# Mutating a nanobody against a Hyphomicrobiales aldolase

The target is an aldolase from Hyphomicrobiales, possibly a single domain of it.

Target sequence: MSTFDKREDTFEKTFVHEEELQFRAEARRNKLLGLWAAEKLGKSPEQARIYANDLVAAETAANASQIVLERVIKDFQAAGVDQSEHQVRRMMDELLATATAEIKAGK

Starting nanobody, numbered sequentially along the chain: QVQLQESGGGLVQAGGSLRLSCKASGIIVRFDLMTWYRQAPGKERELVALIRRDGTTATVDSVKGRFTISRDNVQNTVYLEMNNLKPEDTAVYYCNAFDVGLELDYWGQGTQVTVSS

Predicted complex (target, then binder):
Amino acid sequence: MSTFDKREDTFEKTFVHEEELQFRAEARRNKLLGLWAAEKLGKSPEQARIYANDLVAAETAANASQIVLERVIKDFQAAGVDQSEHQVRRMMDELLATATAEIKAGK
Amino acid sequence: QVQLQESGGGLVQAGGSLRLSCKASGIIVRFDLMTWYRQAPGKERELVALIRRDGTTATVDSVKGRFTISRDNVQNTVYLEMNNLKPEDTAVYYCNAFDVGLELDYWGQGTQVTVSS
Repeated sequence: MSTFDKREDTFEKTFVHEEELQFRAEARRNKLLGLWAAEKLGKSPEQARIYANDLVAAETAANASQIVLERVIKDFQAAGVDQSEHQVRRMMDELLATATAEIKAGK
Repeated sequence: QVQLQESGGGLVQAGGSLRLSCKASGIIVRFDLMTWYRQAPGKERELVALIRRDGTTATVDSVKGRFTISRDNVQNTVYLEMNNLKPEDTAVYYCNAFDVGLELDYWGQGTQVTVSS
């Protein structure tokens, strides 16, 4: 009873803390991705901020990372930016890892 | 300026119920993640429950089935229904709201919940 109960409590607390961390990390990842994509699109600093904020604001639920990816890909294709879907996915993964580390470090 | 104000705390006997409210006021607030925390004397602050803007919730196991988090996006208010209260639920309860666009946290000043046995 004791060992399993402690494990279940630890798992649940870890799960809820992971939910909070994941939410914060995904939001930061999407802002960072928006700034990176805006640079590739040739936007001014003000336009880049607006673009990134629109990406973050559009995220509401599950599958948000797919929605953000598809929007960036569509914008790149329309502007003739030479970035493939695989390159954008790699950047998203890298930025998520960066955002997660920053949040854990209190940044 | 965004401000959070908790209310609904108080003294209640074990087995009783309380409903906490956290009302957000100020210039346009969206709050993509709202969280209840609590801190008992001499202990670290701990997460109790969270709710996303879309209504998705998560609740720690120690209060699951007894506490329910909900939100009213029209009134910019989040609630914590606390049922079957136990002395170990005694703490100051804090509300946190997170704005994804600004990446800023807003904290209330807390409301005391005291459960006597």

All structures and outcomes here are computed predictions, and none has been confirmed by experiment.

## Trial 1: E103P

The starting nanobody is the first incumbent, the design to beat. Its CDR3 residue Glu103 lies against target Arg28 and forms a salt bridge with it. Should we expect proline to boost binding?

Prediction: No, expect a steep decline. The variant has no reliable bound position. Proline removes the charge and constrains the backbone, and either could unsettle the loop.

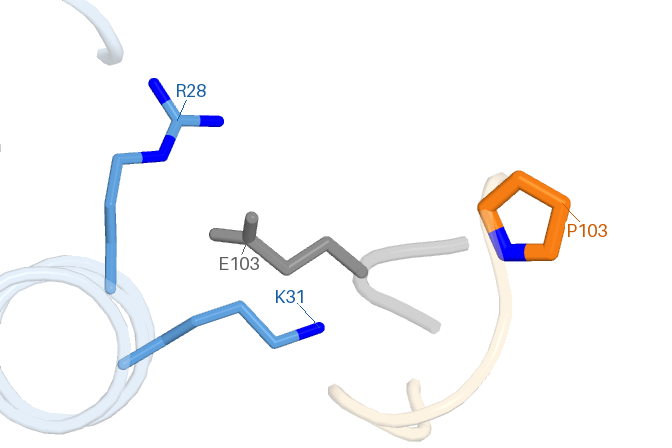
E103P overlaid on the earlier design's pose near target Arg28 and Lys31, with the old side chain gray, the new one orange and target residues blue. The close-ups each come from a single predicted structure, whose polar contacts are dashed; only those that persist from model to model count as bonds in the text.

## Trial 2: L33Q

The binder's Leu33, in CDR1, rests against target Phe23. Does glutamine make a better or a worse binder?

Prediction: A worse binder. Gln33 still meets Phe23, and binder Arg52 gains a hydrogen bond to the backbone of target Glu19. A polar amide probably suits the aromatic ring less well than leucine does.

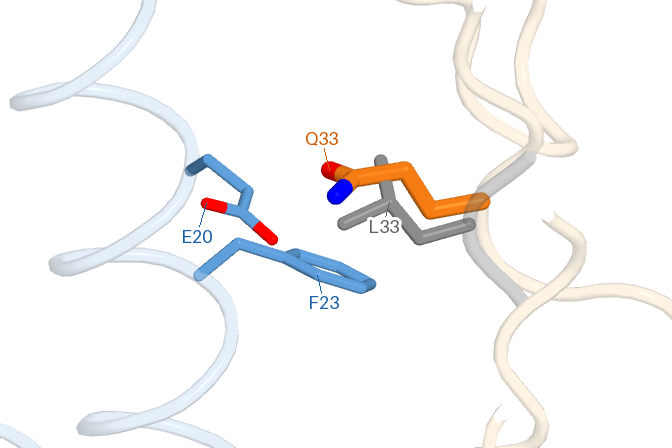
L33Q beside target Glu20 and Phe23.

## Trial 3: D32N

Asp32 in CDR1 also leans on target Phe23. Does its neutral counterpart, asparagine, help or hurt?

Prediction: It hurts. Asn32 only grazes the ring. Binder Arg53 replaces Arg52 against Phe23 and engages target Glu59, while binder Arg30 loses its hydrogen bond to the backbone of target Ala57. The negative charge may help organize these nearby arginines.

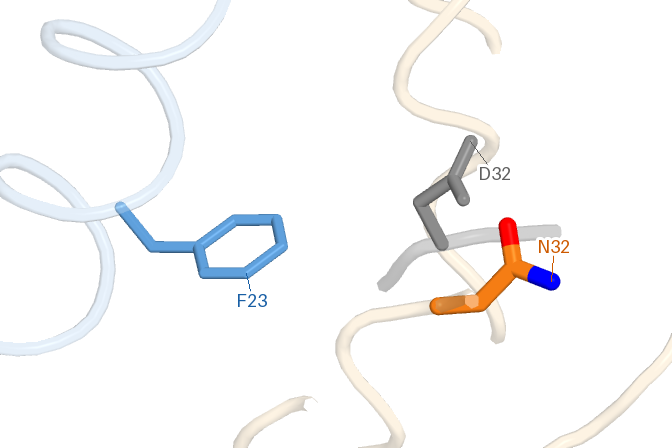
D32N beside target Phe23.

## Trial 4: L33T

Threonine replaces Leu33, a CDR1 partner of target Phe23. Need we worry about binding?

Prediction: Yes, binding is expected to worsen greatly. No dependable arrangement of the complex emerges. Threonine is shorter, more polar and branched next to the backbone, so it may fill leucine's space poorly.

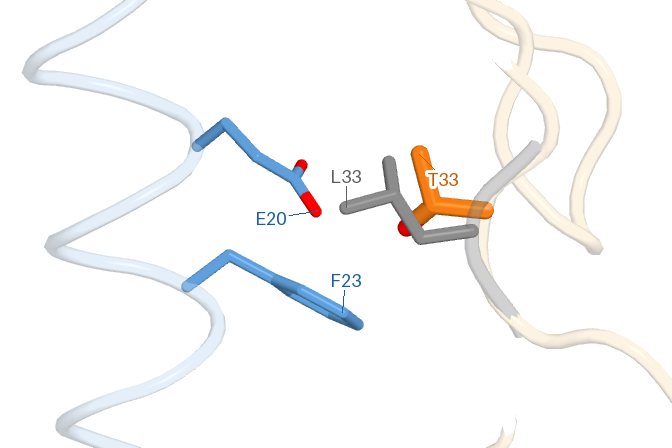
L33T with target Glu20 and Phe23.

## Trial 5: F98L

Phe98 in CDR3 sits against target Phe23 and Arg24. Is leucine a favorable change here?

Prediction: No, unfavorable. Leu98 reaches both residues, but probably covers them less fully than a broad, flat ring.

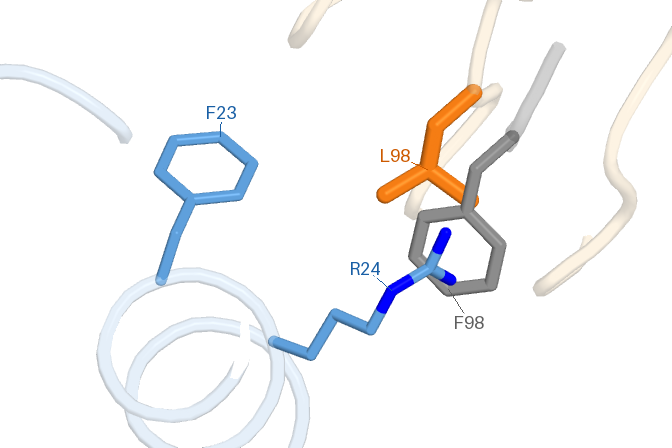
F98L next to target Phe23 and Arg24.

## Trial 6: G101A

Gly101 in CDR3 hydrogen-bonds through its backbone to target Lys31. Should we expect alanine to strengthen binding?

Prediction: No, expect little change, so the incumbent keeps glycine. The backbone bond survives, and the added methyl group seems to fit without finding a partner.

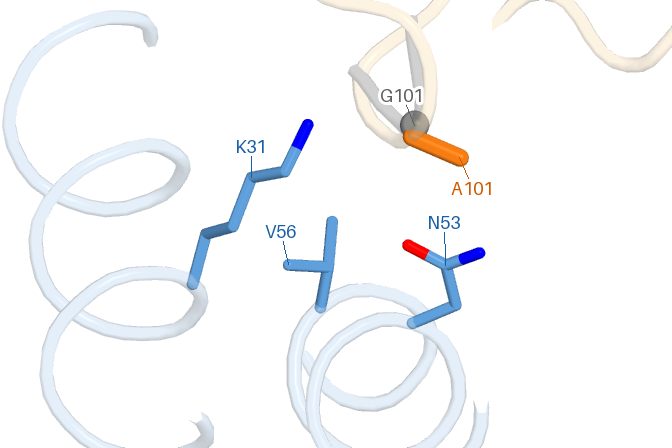
G101A near target Lys31, Asn53 and Val56.

## Trial 7: V100F

Val100 in CDR3 nestles among target Phe23, Ala27 and Val56. Is the binder better or worse with phenylalanine?

Prediction: Worse. Phe100 keeps Ala27 and Val56, but both it and binder Phe98 lose Phe23. The bond from binder Arg30 to target Ala57 also disappears. The ring may be too bulky, displacing its neighbors.

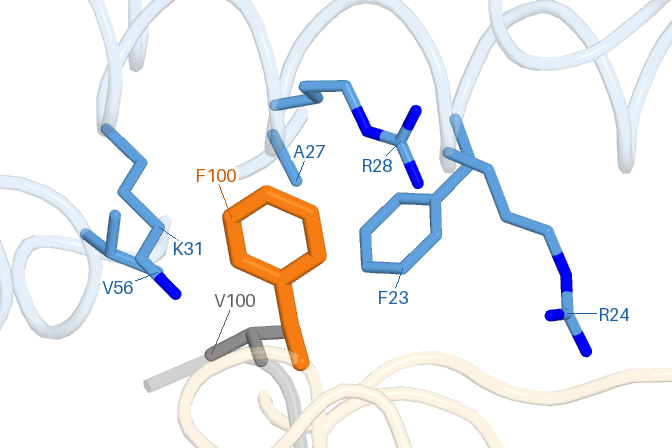
V100F among target residues including Phe23, Ala27 and Val56.

## Trial 8: L33M

Methionine takes the place of binder Leu33 against target Phe23. Does it help or hurt?

Prediction: Neither, and leucine stays. Met33 touches target Glu20 and Arg24 as well as Phe23. A flexible hydrophobic chain appears to be an adequate substitute, although its wider reach brings no evident gain.

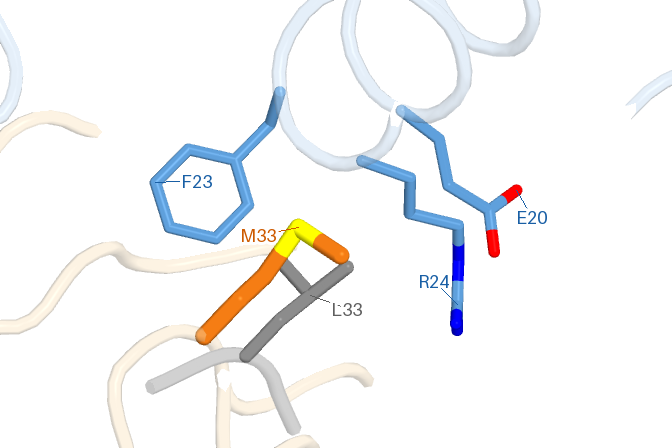
L33M with target Glu20, Phe23 and Arg24.

## Trial 9: D32L

Binder Asp32, which contacts target Phe23, becomes leucine. Is there cause for concern about binding?

Prediction: Yes, modelled binding falls sharply. The nanobody can no longer be placed with confidence. Leucine might seem a natural neighbor for phenylalanine, but this result and D32N both suggest that the carboxylate matters.

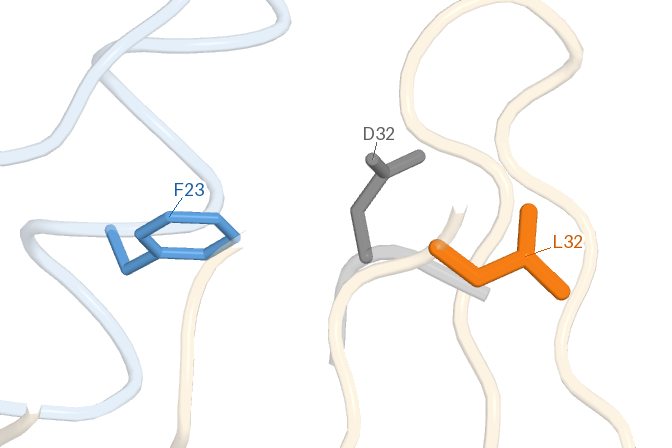
D32L next to target Phe23.

## Trial 10: G101Y

Binder Gly101 offers only its backbone hydrogen bond to target Lys31. Is tyrosine a favorable replacement?

Prediction: Yes, favorable, and this variant becomes the incumbent. Tyr101 keeps the bond and settles against target Asn53, Val56 and Ala57. Its ring probably covers helical surface that glycine and alanine cannot reach.

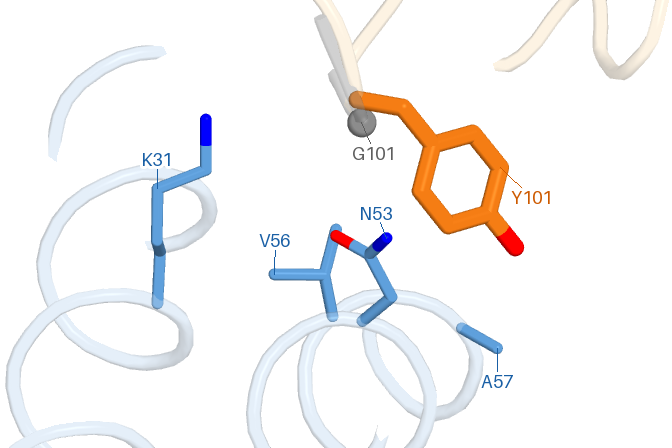
G101Y with target Lys31, Asn53, Val56 and Ala57.

## Trial 11: L33Y

With G101Y in place, binder Leu33 still rests on target Phe23. Should we expect tyrosine at position 33 to boost binding?

Prediction: No, expect a large drop. Tyr33 touches Phe23, but binder Leu50 loses target Glu20, and binder Arg30 loses its bond to target Ala57. The rigid ring may crowd the interface.

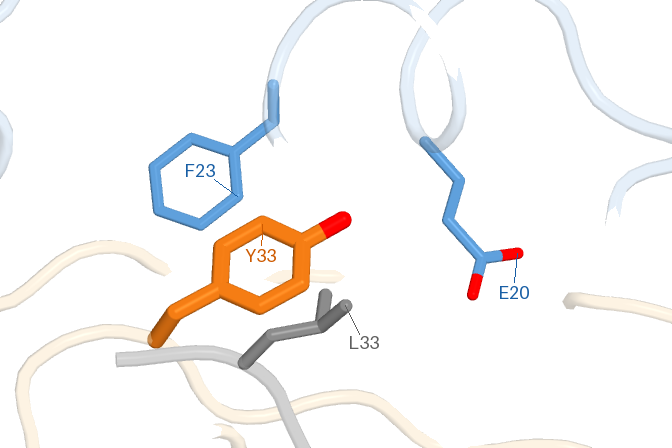
L33Y beside target Glu20 and Phe23.

## Trial 12: F98V

Valine replaces binder Phe98, whose ring spans target Phe23 and Arg24. Does that give a better or a worse binder?

Prediction: A far worse binder. Val98 merely brushes Arg24. Binder Tyr101 loses its hydrogen bond to target Lys31, and binder Glu103 its salt bridge to target Arg28. Together with F98L, this suggests that bulk here braces CDR3.

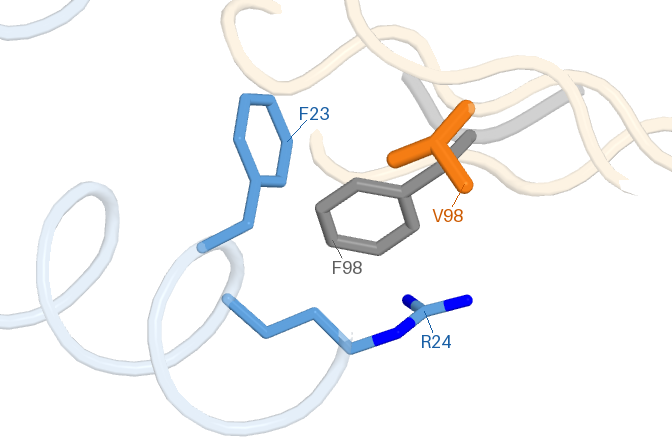
F98V near target Phe23 and Arg24.

## Trial 13: V100A

Binder Val100 presses against target Phe23, Ala27 and Val56. Does trimming it to alanine help or hurt?

Prediction: It helps, and V100A joins G101Y in the incumbent. Ala100 only skims those residues, but binder Tyr101 now lies against target Lys31. Binder Arg30 moves its hydrogen bond from target Ala57 to Asn53, and binder Arg53 takes over the Ala57 backbone. A smaller residue plausibly lets the surrounding loops seat better.

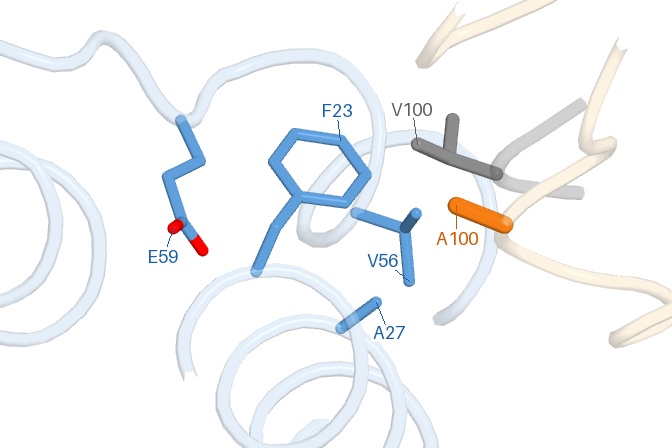
V100A among target Phe23, Ala27, Val56 and Glu59.

## Trial 14: T59W

Thr59 in CDR2 makes only glancing contact with target Val16. Need we worry about putting tryptophan there?

Prediction: No, computed binding is about the same, and threonine is retained. Trp59 also just brushes Val16, suggesting that its bulk lies mostly outside the interface.

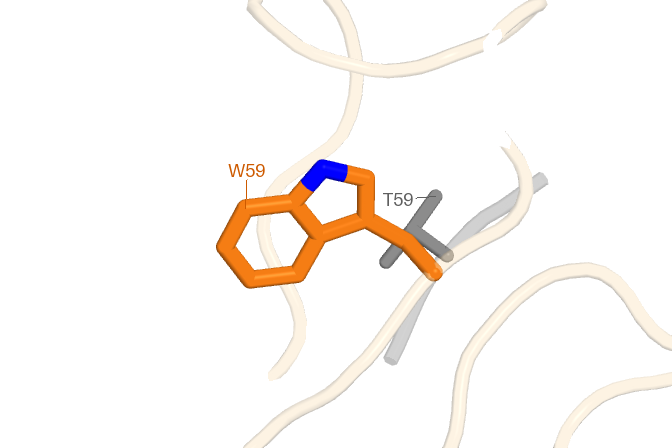
T59W, with no target residue close enough to be drawn.

## Trial 15: L33I

Binder Leu33, against target Phe23, becomes its isomer isoleucine. Is this change favorable?

Prediction: No, strongly unfavorable. Ile33 still meets Phe23, so the contacts do not explain the drop. As with threonine, branching next to the backbone may be the difficulty.

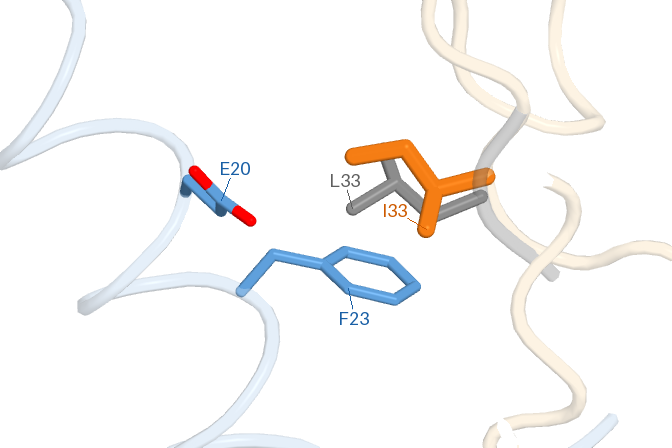
L33I near target Glu20 and Phe23.

## Trial 16: R53I

Arg53 in CDR2 hydrogen-bonds to the backbone of target Ala57. Should we expect tighter binding with isoleucine?

Prediction: No, expect comparable binding, so arginine stays. Ile53 has no consistent target contact, which implies that the lost bond contributes little by itself.

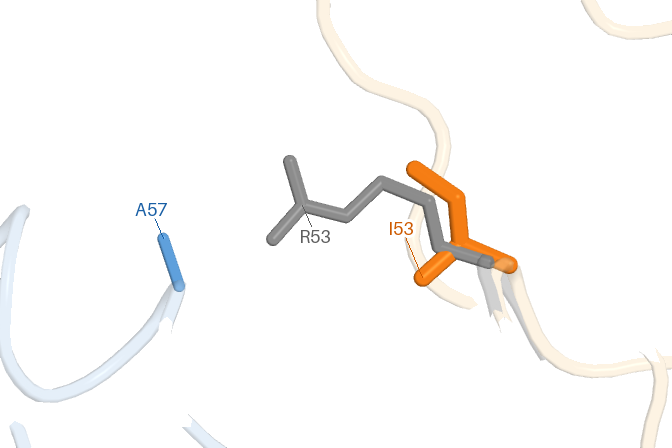
R53I beside target Ala57.

## Trial 17: D99E

Asp99 in CDR3 makes no persistent contact with the target. Does the longer glutamate make a better or a worse binder?

Prediction: A better binder, and D99E enters the incumbent. Glu99 likewise lacks a steady target partner, and binder Glu103 loses a salt bridge to target Lys31. The contacts leave the gain unexplained, though an effect on loop shape is possible.

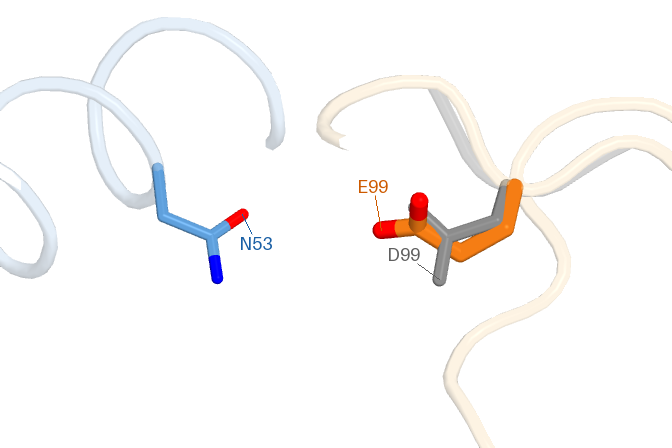
D99E with target Asn53.

## Trial 18: Y101M

Binder Tyr101 now lies against target Lys31, Arg49, Ala52 and Asn53, with its backbone bonded to Lys31. Does methionine help or hurt?

Prediction: It hurts badly. Met101 keeps the backbone bond but rests only on Asn53. Binder Arg30 and Arg53 lose their hydrogen bonds to the target, although binder Leu47 gains target His17. A slender chain apparently cannot replace the ring's broad surface.

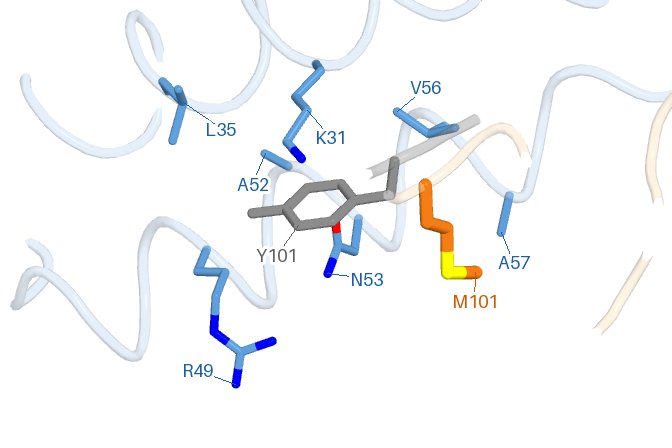
Y101M among target residues including Lys31, Arg49, Ala52 and Asn53.

## The final design: D99E, V100A and G101Y

The best design carries these three CDR3 mutations and is predicted to bind far better than the starting nanobody.

Final sequence: QVQLQESGGGLVQAGGSLRLSCKASGIIVRFDLMTWYRQAPGKERELVALIRRDGTTATVDSVKGRFTISRDNVQNTVYLEMNNLKPEDTAVYYCNAFEAYLELDYWGQGTQVTVSS

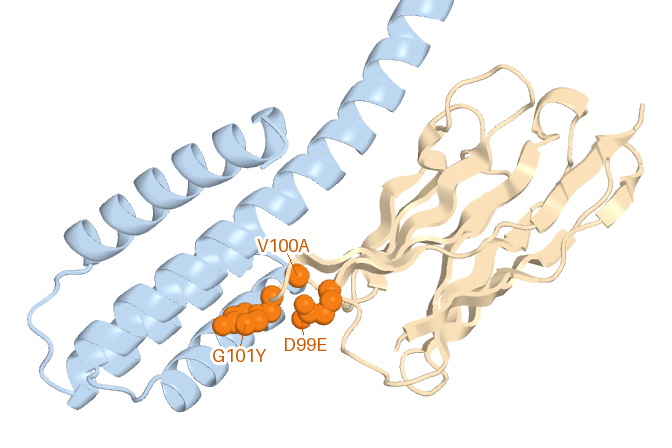
The final complex, with the target pale blue, the binder pale orange and the mutated side chains as orange spheres.

## What this target wants from a binder

The predictions favor a close fit around target Phe23: aspartate at binder position 32, leucine or methionine at 33, and phenylalanine at 98. In CDR3 they also favor a small residue at 100 and tyrosine at 101, whose ring reaches target Lys31 and the helix around Asn53. Glutamate is preferred to aspartate at 99, for unclear reasons.

In the modelled complex, binder Glu103, Asp105 and Glu46 pair with target Arg28, Arg24 and Lys13, respectively. Framework Tyr37 hydrogen-bonds to target Glu20, and framework Leu47 and Val60 cover target Val16. Of these binder positions, only 103 is probed here.

The predictions argue against uncharged residues at 32, against polar, aromatic or beta-branched residues at 33, and against proline at 103. They also disfavor enlarging 100 or giving up the rings at 98 and 101. Binder positions 53 and 59 tolerate the mutations tried.